The surface that the binder covers on the ribonuclease P protein component of a Planctomycetaceae bacterium consists of beta strands bordered by helices and loops, with arginines and lysines scattered among hydrophobic side chains. The binder is a 71-residue miniprotein with two helices and a C-terminal tail. All structures and effects described here come from computational prediction, and no binding has been measured.

Target sequence: MTQRFLFRPHQRLRTAADYQLVYDAGFRAGDQTLLVFVRPNGLDWSRLGTSVSRKHGNSVVRHRLKRWIREAFRLQQFDLPVGYDLIVIPRQGNIASQEEVHRALPFVVKRAIKRIPASDQSASSNND

Starting binder: DIKAKYRLFNAIFDGIYNFLASLKEKAEKAGAPQEFVDDVQDAIDQSGLIYADIIKEYFLDELGGPGSNSD

Co-folded model of the target and the binder:
Amino acid sequence: MTQRFLFRPHQRLRTAADYQLVYDAGFRAGDQTLLVFVRPNGLDWSRLGTSVSRKHGNSVVRHRLKRWIREAFRLQQFDLPVGYDLIVIPRQGNIASQEEVHRALPFVVKRAIKRIPASDQSASSNND
Amino acid sequence: DIKAKYRLFNAIFDGIYNFLASLKEKAEKAGAPQEFVDDVQDAIDQSGLIYADIIKEYFLDELGGPGSNSD
Repeated sequence: MTQRFLFRPHQRLRTAADYQLVYDAGFRAGDQTLLVFVRPNGLDWSRLGTSVSRKHGNSVVRHRLKRWIREAFRLQQFDLPVGYDLIVIPRQGNIASQEEVHRALPFVVKRAIKRIPASDQSASSNND
Repeated sequence: DIKAKYRLFNAIFDGIYNFLASLKEKAEKAGAPQEFVDDVQDAIDQSGLIYADIIKEYFLDELGGPGSNSD
């Protein structure tokens, strides 16, 4: 039995404290579509938080943007690095389609993660 | 006033992005060397990193918390 595309409650970034930790960690990237913050979380899976404000539109638009981000994460989670807490913020302006979010997410997430110094990722000086 | 500065900064970034994206598109349509197209894409990518850095440094409080996650 293979349920590879689940989005379970424990994959959600839920608390203000968790959001603050990700914002404070500071690894980040953006493009026309998304702004992303990332933090290593020490887990065997990644967690997704969204930040969609009233500036993005009415409640229908905001719900749609959240759904597009959640679906992009859910469907691509095996192509994304694991073990990170992610906050995904749609940028201002019109995002034309679900495909735009789907295509942007892995690109921006990987760029944010690539900003973690290579020495910290692979150096023997990391604390065990 | 911070909200106005936040909006102005986002407008400036949009202008920079739109210029670079238009340059890339026109270069592709004109059959420019792939190396040039890739260099323009690298500039776009760097602008996105700079954007994120400025948001972190100056506009972090304009970003939402878990309240924006309500399903």

Mutations are always in the binder, and each mutant is compared with the running best, initially the starting design.

## Mutant 1: D45->A + A52->S

In the second helix, D45 forms a salt bridge with target R111 and touches F107, while A52 rests on target R28 and A29. Seemingly, this mutant's predicted affinity is far lower than that of the running best. It has no reliable pose. Losing a charge pair and crowding a hydroxyl against the strand could each contribute.

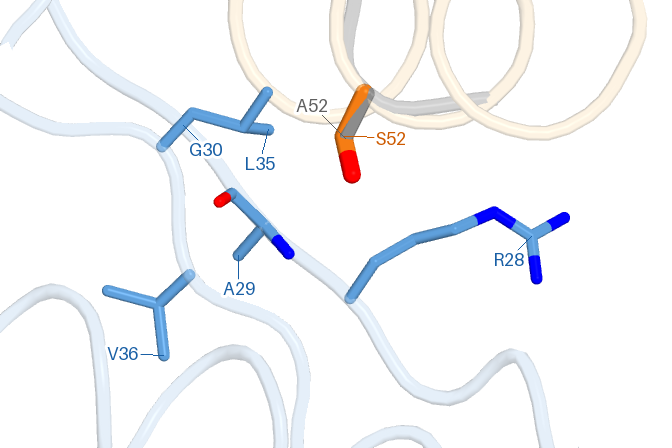
A52->S beside target R28, A29 and G30, with the old side chain gray, the new one orange and target residues blue. Throughout, dashed lines are the polar contacts of just the one model drawn; the text follows the consensus of the predictions, so the two can differ.

## Mutant 2: Y51->L + L60->T

Further along that helix, Y51 lies against target L35 and R91, and L60 against target Y23 and F37. Versus the running best, the mutant is predicted to bind much worse. Its placement is uncertain, so contacts cannot explain the result. Threonine's poor helix propensity is one possible factor.

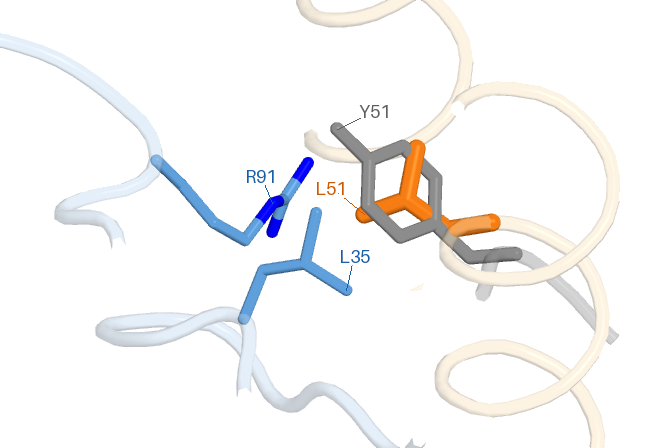
Y51->L with target L35 and R91.

## Mutant 3: N69->A + S70->P

In the tail, N69 hydrogen-bonds to the backbone of target T50, and S70 grazes target K66. When these mutations are introduced, the modelled complex is far weaker. Neither new residue keeps a steady contact, and binder Y17 loses its hydrogen bond to target Q32. Proline may restrict the tail's shape, though its effect is not isolated.

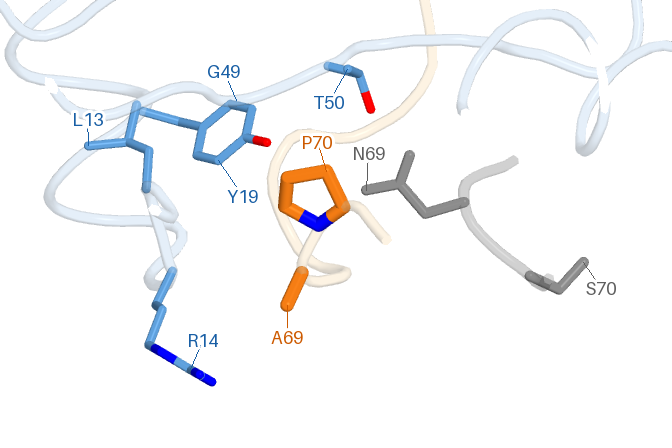
N69->A + S70->P near target R14, Y19 and T50.

## Mutant 4: K56->E + N69->T

K56, in the second helix, lies over target G26, R28 and F37, close to the like charge of R28; N69 bonds to the target's T50 backbone. The computed affinity falls far below that of the running best, and no dependable pose emerges. Glutamate ought to complement R28, so lysine's long aliphatic stem may matter more than charge, unless the tail mutation is responsible.

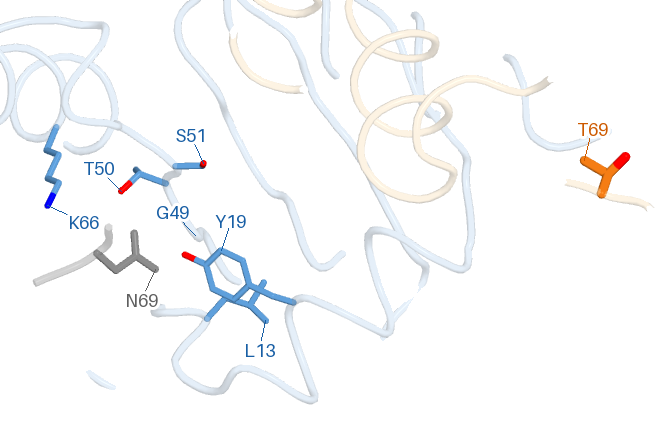
N69->T near target Y19, T50 and S51.

## Mutant 5: Y51->D + A52->W

Y51 covers target L35 and R91, and its neighbor A52 sits against target R28 and A29. Versus the running best, this pair is expected to bind far worse. The binder cannot be placed with confidence. Plausibly, aspartate puts charge on a hydrophobic patch, while tryptophan overfills the space that alanine occupies.

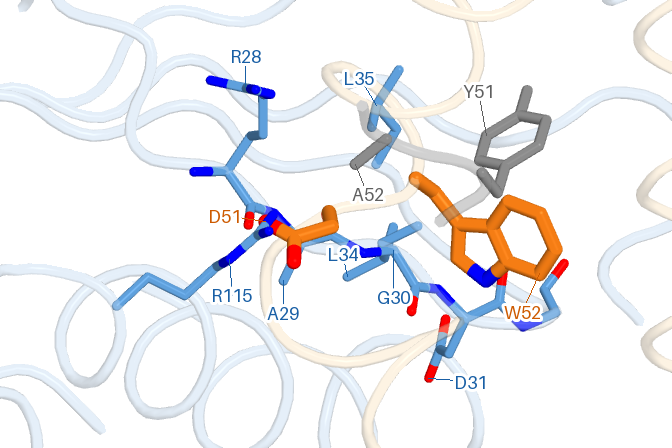
Y51->D + A52->W among target R28, A29, G30 and L35.

## Mutant 6: Y17->F + D53->L

Y17, in the first helix, touches and hydrogen-bonds to target Q32. D53, in the second, forms salt bridges with target R28 and R115. With both replaced, the predicted complex is much weaker and has no settled pose. Removing a carboxylate from between arginines seems likelier to be costly than removing a hydroxyl.

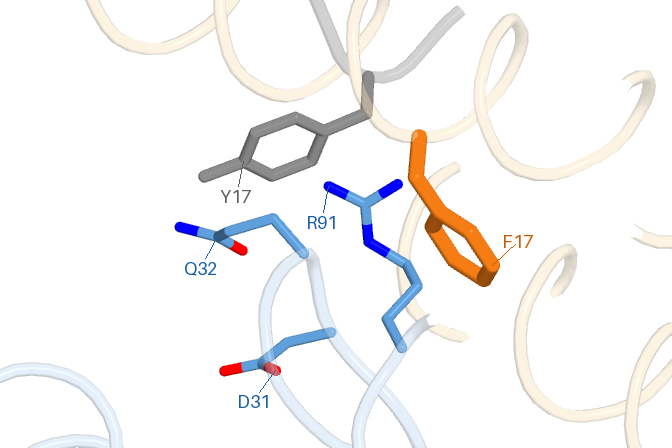
Y17->F with target D31, Q32 and R91.

## Mutant 7: P66->V + S68->H

In the tail, P66 nestles against target R14, T15, A16 and Y19, and the S68 backbone hydrogen-bonds to target K66. This mutant's modelled affinity is far lower than that of the running best. Its pose is unresolved. Proline may shape the tail for this patch in a way valine cannot, although the bulkier histidine could also interfere.

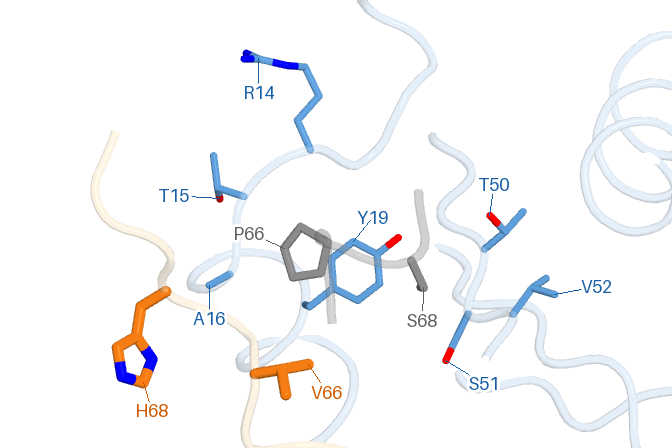
P66->V + S68->H near target R14, T15, A16 and Y19.

## Mutant 8: L49->I + K56->R

In the second helix, L49 touches target A29 and R115, while K56 spans target G26, R28 and F37. Versus the running best, the mutant is predicted to bind far worse. No trustworthy pose is available to explain so large an effect from conservative mutations. Arginine may sit poorly beside R28, or beta-branched isoleucine may suit the helix less.

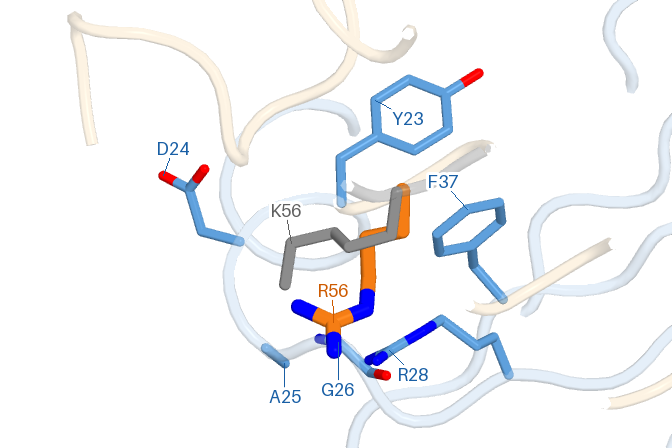
K56->R beside target G26, R28 and F37.

## Mutant 9: K56->W + D71->E

K56 again gives up its place over target G26, R28 and F37, while the terminal D71 has no lasting target contact. When these mutations are introduced, the computed complex is much weaker and lacks a reliable pose. Since D71 is free, suspicion falls on tryptophan, which may be too broad to replace a slender lysine.

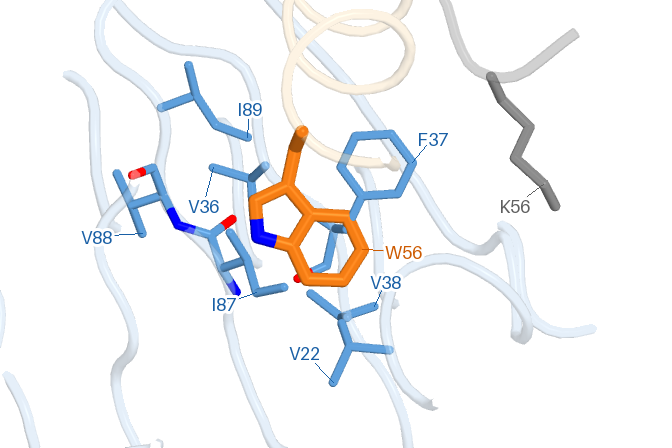
K56->W with target V36, F37 and I89.

## Mutant 10: L63->Q + D71->Q

Just beyond the second helix, L63 packs among target Y23, L35, F37 and I89; D71 makes no steady contact. The mutant's predicted affinity is far below that of the running best, and its position is undetermined. A polar amide probably suits this hydrophobic cluster poorly, though the binder also loses a negative charge opposite a basic target.

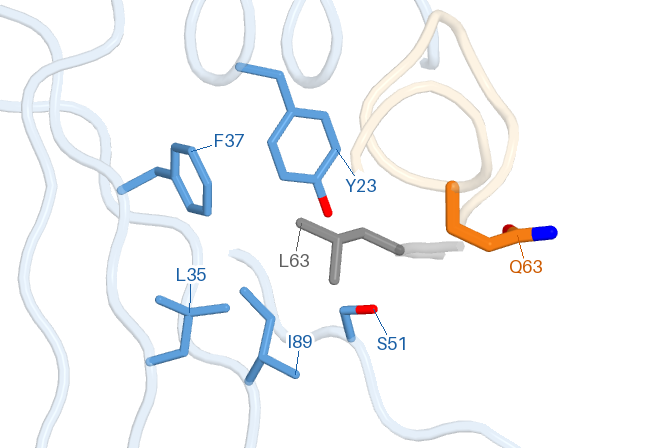
L63->Q among target Y23, L35, F37 and I89.

## Mutant 11: L49->N + I55->V

In the second helix, L49 contacts target A29 and R115, and I55 contacts target L35. Versus the running best, this mutant is predicted to bind better. N49 hydrogen-bonds to target R111 and, through a backbone interaction, to R115, which it also packs against. V55 retains L35, while binder P66 loses touch with target T15. An amide plausibly suits these arginines better than leucine does, but valine may share the credit. Both mutations are carried forward in the new running best.

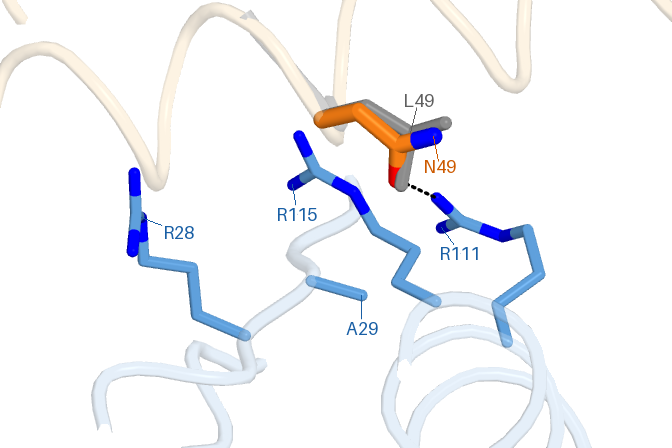
L49->N with target A29, R111 and R115.

## Mutant 12: F13->L + G48->N

F13, in the first helix, leans on target D31 and R91. G48, in the second, makes a backbone-to-backbone hydrogen bond with target G30. When both are mutated, the modelled complex is far weaker, with no credible pose. Such a close backbone approach probably leaves little room for a side chain at 48, although losing the F13 ring may contribute.

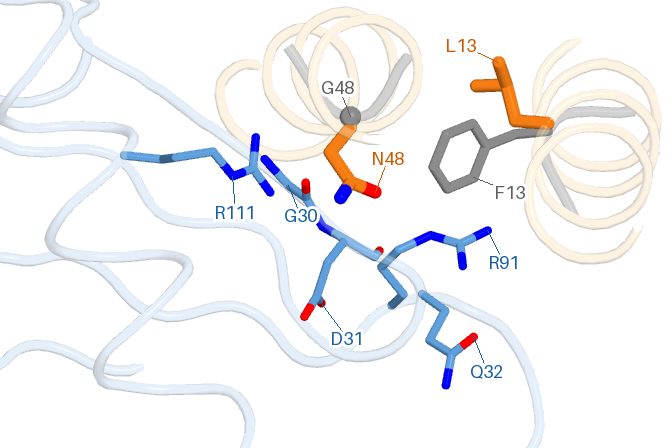
F13->L + G48->N near target G30, D31 and R91.

## Mutant 13: D14->W + N49->Q

D14, in the first helix, forms a salt bridge with target R91, and N49 bonds to target R111 and R115. Seemingly, the mutant's computed affinity is much lower than that of the running best. It finds no consistent pose. Tryptophan cannot supply the salt bridge, and the longer glutamine may misplace its amide; either could account for the decline.

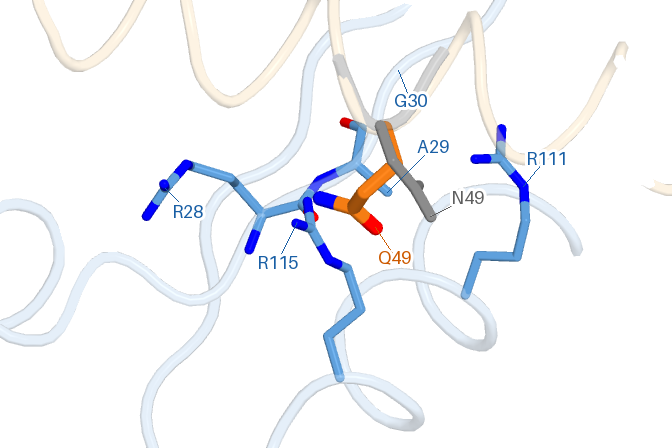
N49->Q with target R28, R111 and R115.

## Mutant 14: Y51->L + L60->P

Y51 packs against target L35 and R91, now also hydrogen-bonding to R91, and L60 touches target Y23 and F37. Versus the running best, the mutant is predicted to bind about equally well. L51 contacts target G30, L35 and R91, whereas P60 has no steady partner. In the tail, G64 gains a backbone hydrogen bond to target Y23 and P66 gains contact with target R14 and T15. Binder Y6 and L63 lose contact with target K55 and L35, respectively, and N49 loses its backbone bond to R115.

These changes may offset one another. Leucine appears adequate at 51 in this background, which hints that threonine contributed to the result of mutant 2. The running best is unchanged.

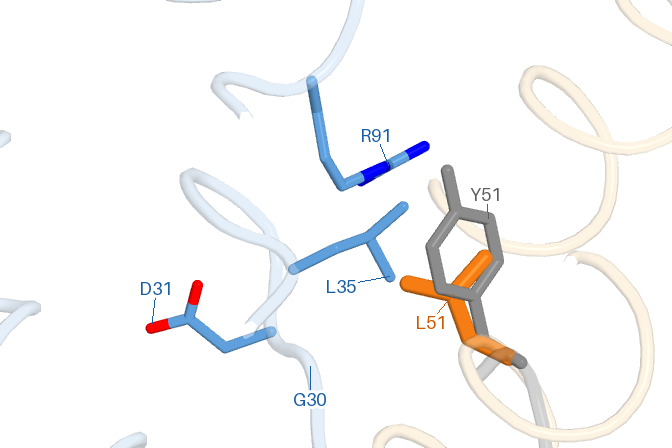
Y51->L with target G30, L35 and R91.

## Mutant 15: E62->L + P66->R

At the end of the second helix, E62 makes a backbone hydrogen bond with target K55, while P66 rests on target A16 and Y19. When these mutations are introduced, the predicted complex is far weaker and its pose is uncertain. Trading an acid for leucine and proline for arginine probably disfavors a basic surface, and may also loosen the tail.

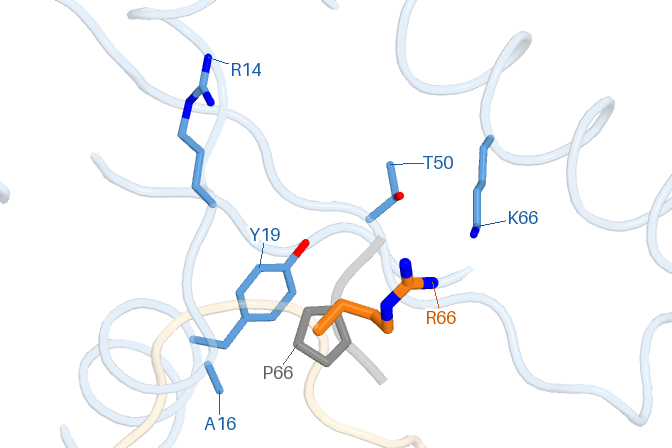
P66->R near target R14, A16 and Y19.

## Mutant 16: Y17->F + N69->D

In the running best, Y17 touches target Q32 without a hydrogen bond, and N69 lies against target R12. This mutant's predicted affinity is higher than that of the running best. F17 packs on target D31, Q32 and R91, while D69 only brushes target K66. Binder Y6 gains contact with target Q92, N18 hydrogen-bonds to target Q32, and K56 bonds to the target's Y23 backbone. Binder F13 leaves D31 and R91, and N49 loses its backbone bond to R115.

F17 seems to take over the place of F13, and the added acid may complement the target's charge, but neither effect is isolated. The tolerance of F17 here points toward D53->L as the liability in mutant 6. Both mutations are kept.

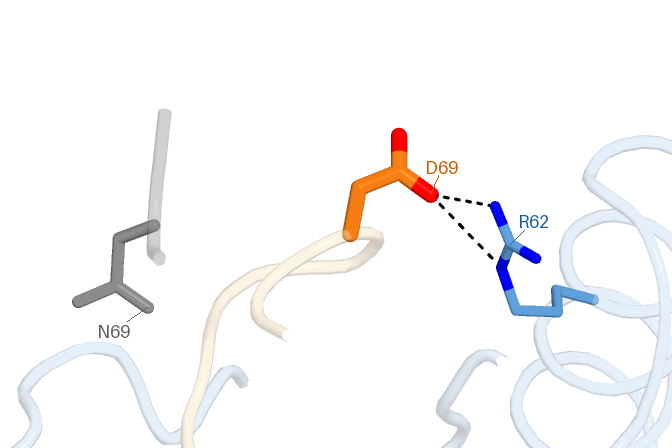
N69->D with target R62.

Mutant 16 is the best design overall. It carries Y17->F + L49->N + I55->V + N69->D, has a confidently modelled interface, and is predicted to bind better than the starting design.

Final binder: DIKAKYRLFNAIFDGIFNFLASLKEKAEKAGAPQEFVDDVQDAIDQSGNIYADIVKEYFLDELGGPGSDSD

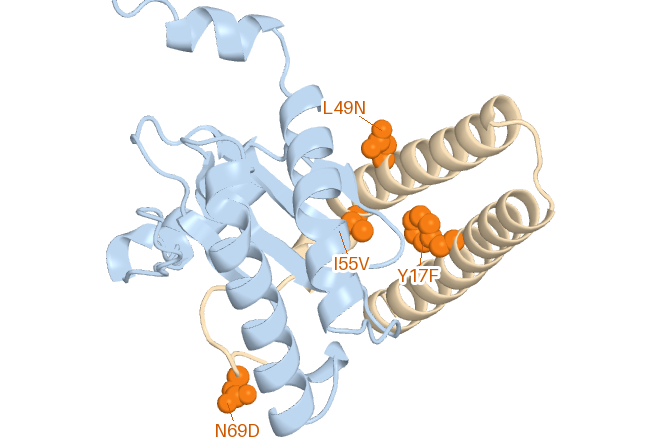
The final complex, with the target pale blue, the binder pale orange and side chains that differ from the start as orange spheres.

## What the target asks of a binder

The predictions favor acids opposite the target's arginines: binder D14 at R91, D45 at R111, and D53 between R28 and R115, accompanied by the small amide of N49. Where the second helix meets the strands, they favor glycine at 48, alanine at 52 and lysine at 56. Hydrophobic side chains at binder positions 51, 55 and 63 cover target L35, with L63 also reaching Y23 and F37, while F17 and P66 hold patches on either side. The contacts of L60 appear replaceable.

Because every mutant pairs two mutations, these preferences remain inferences. The predictions argue against removing the interface acids, adding bulk at 48, 52 or 56, putting polar groups at 51 or 63, and replacing the proline at 66.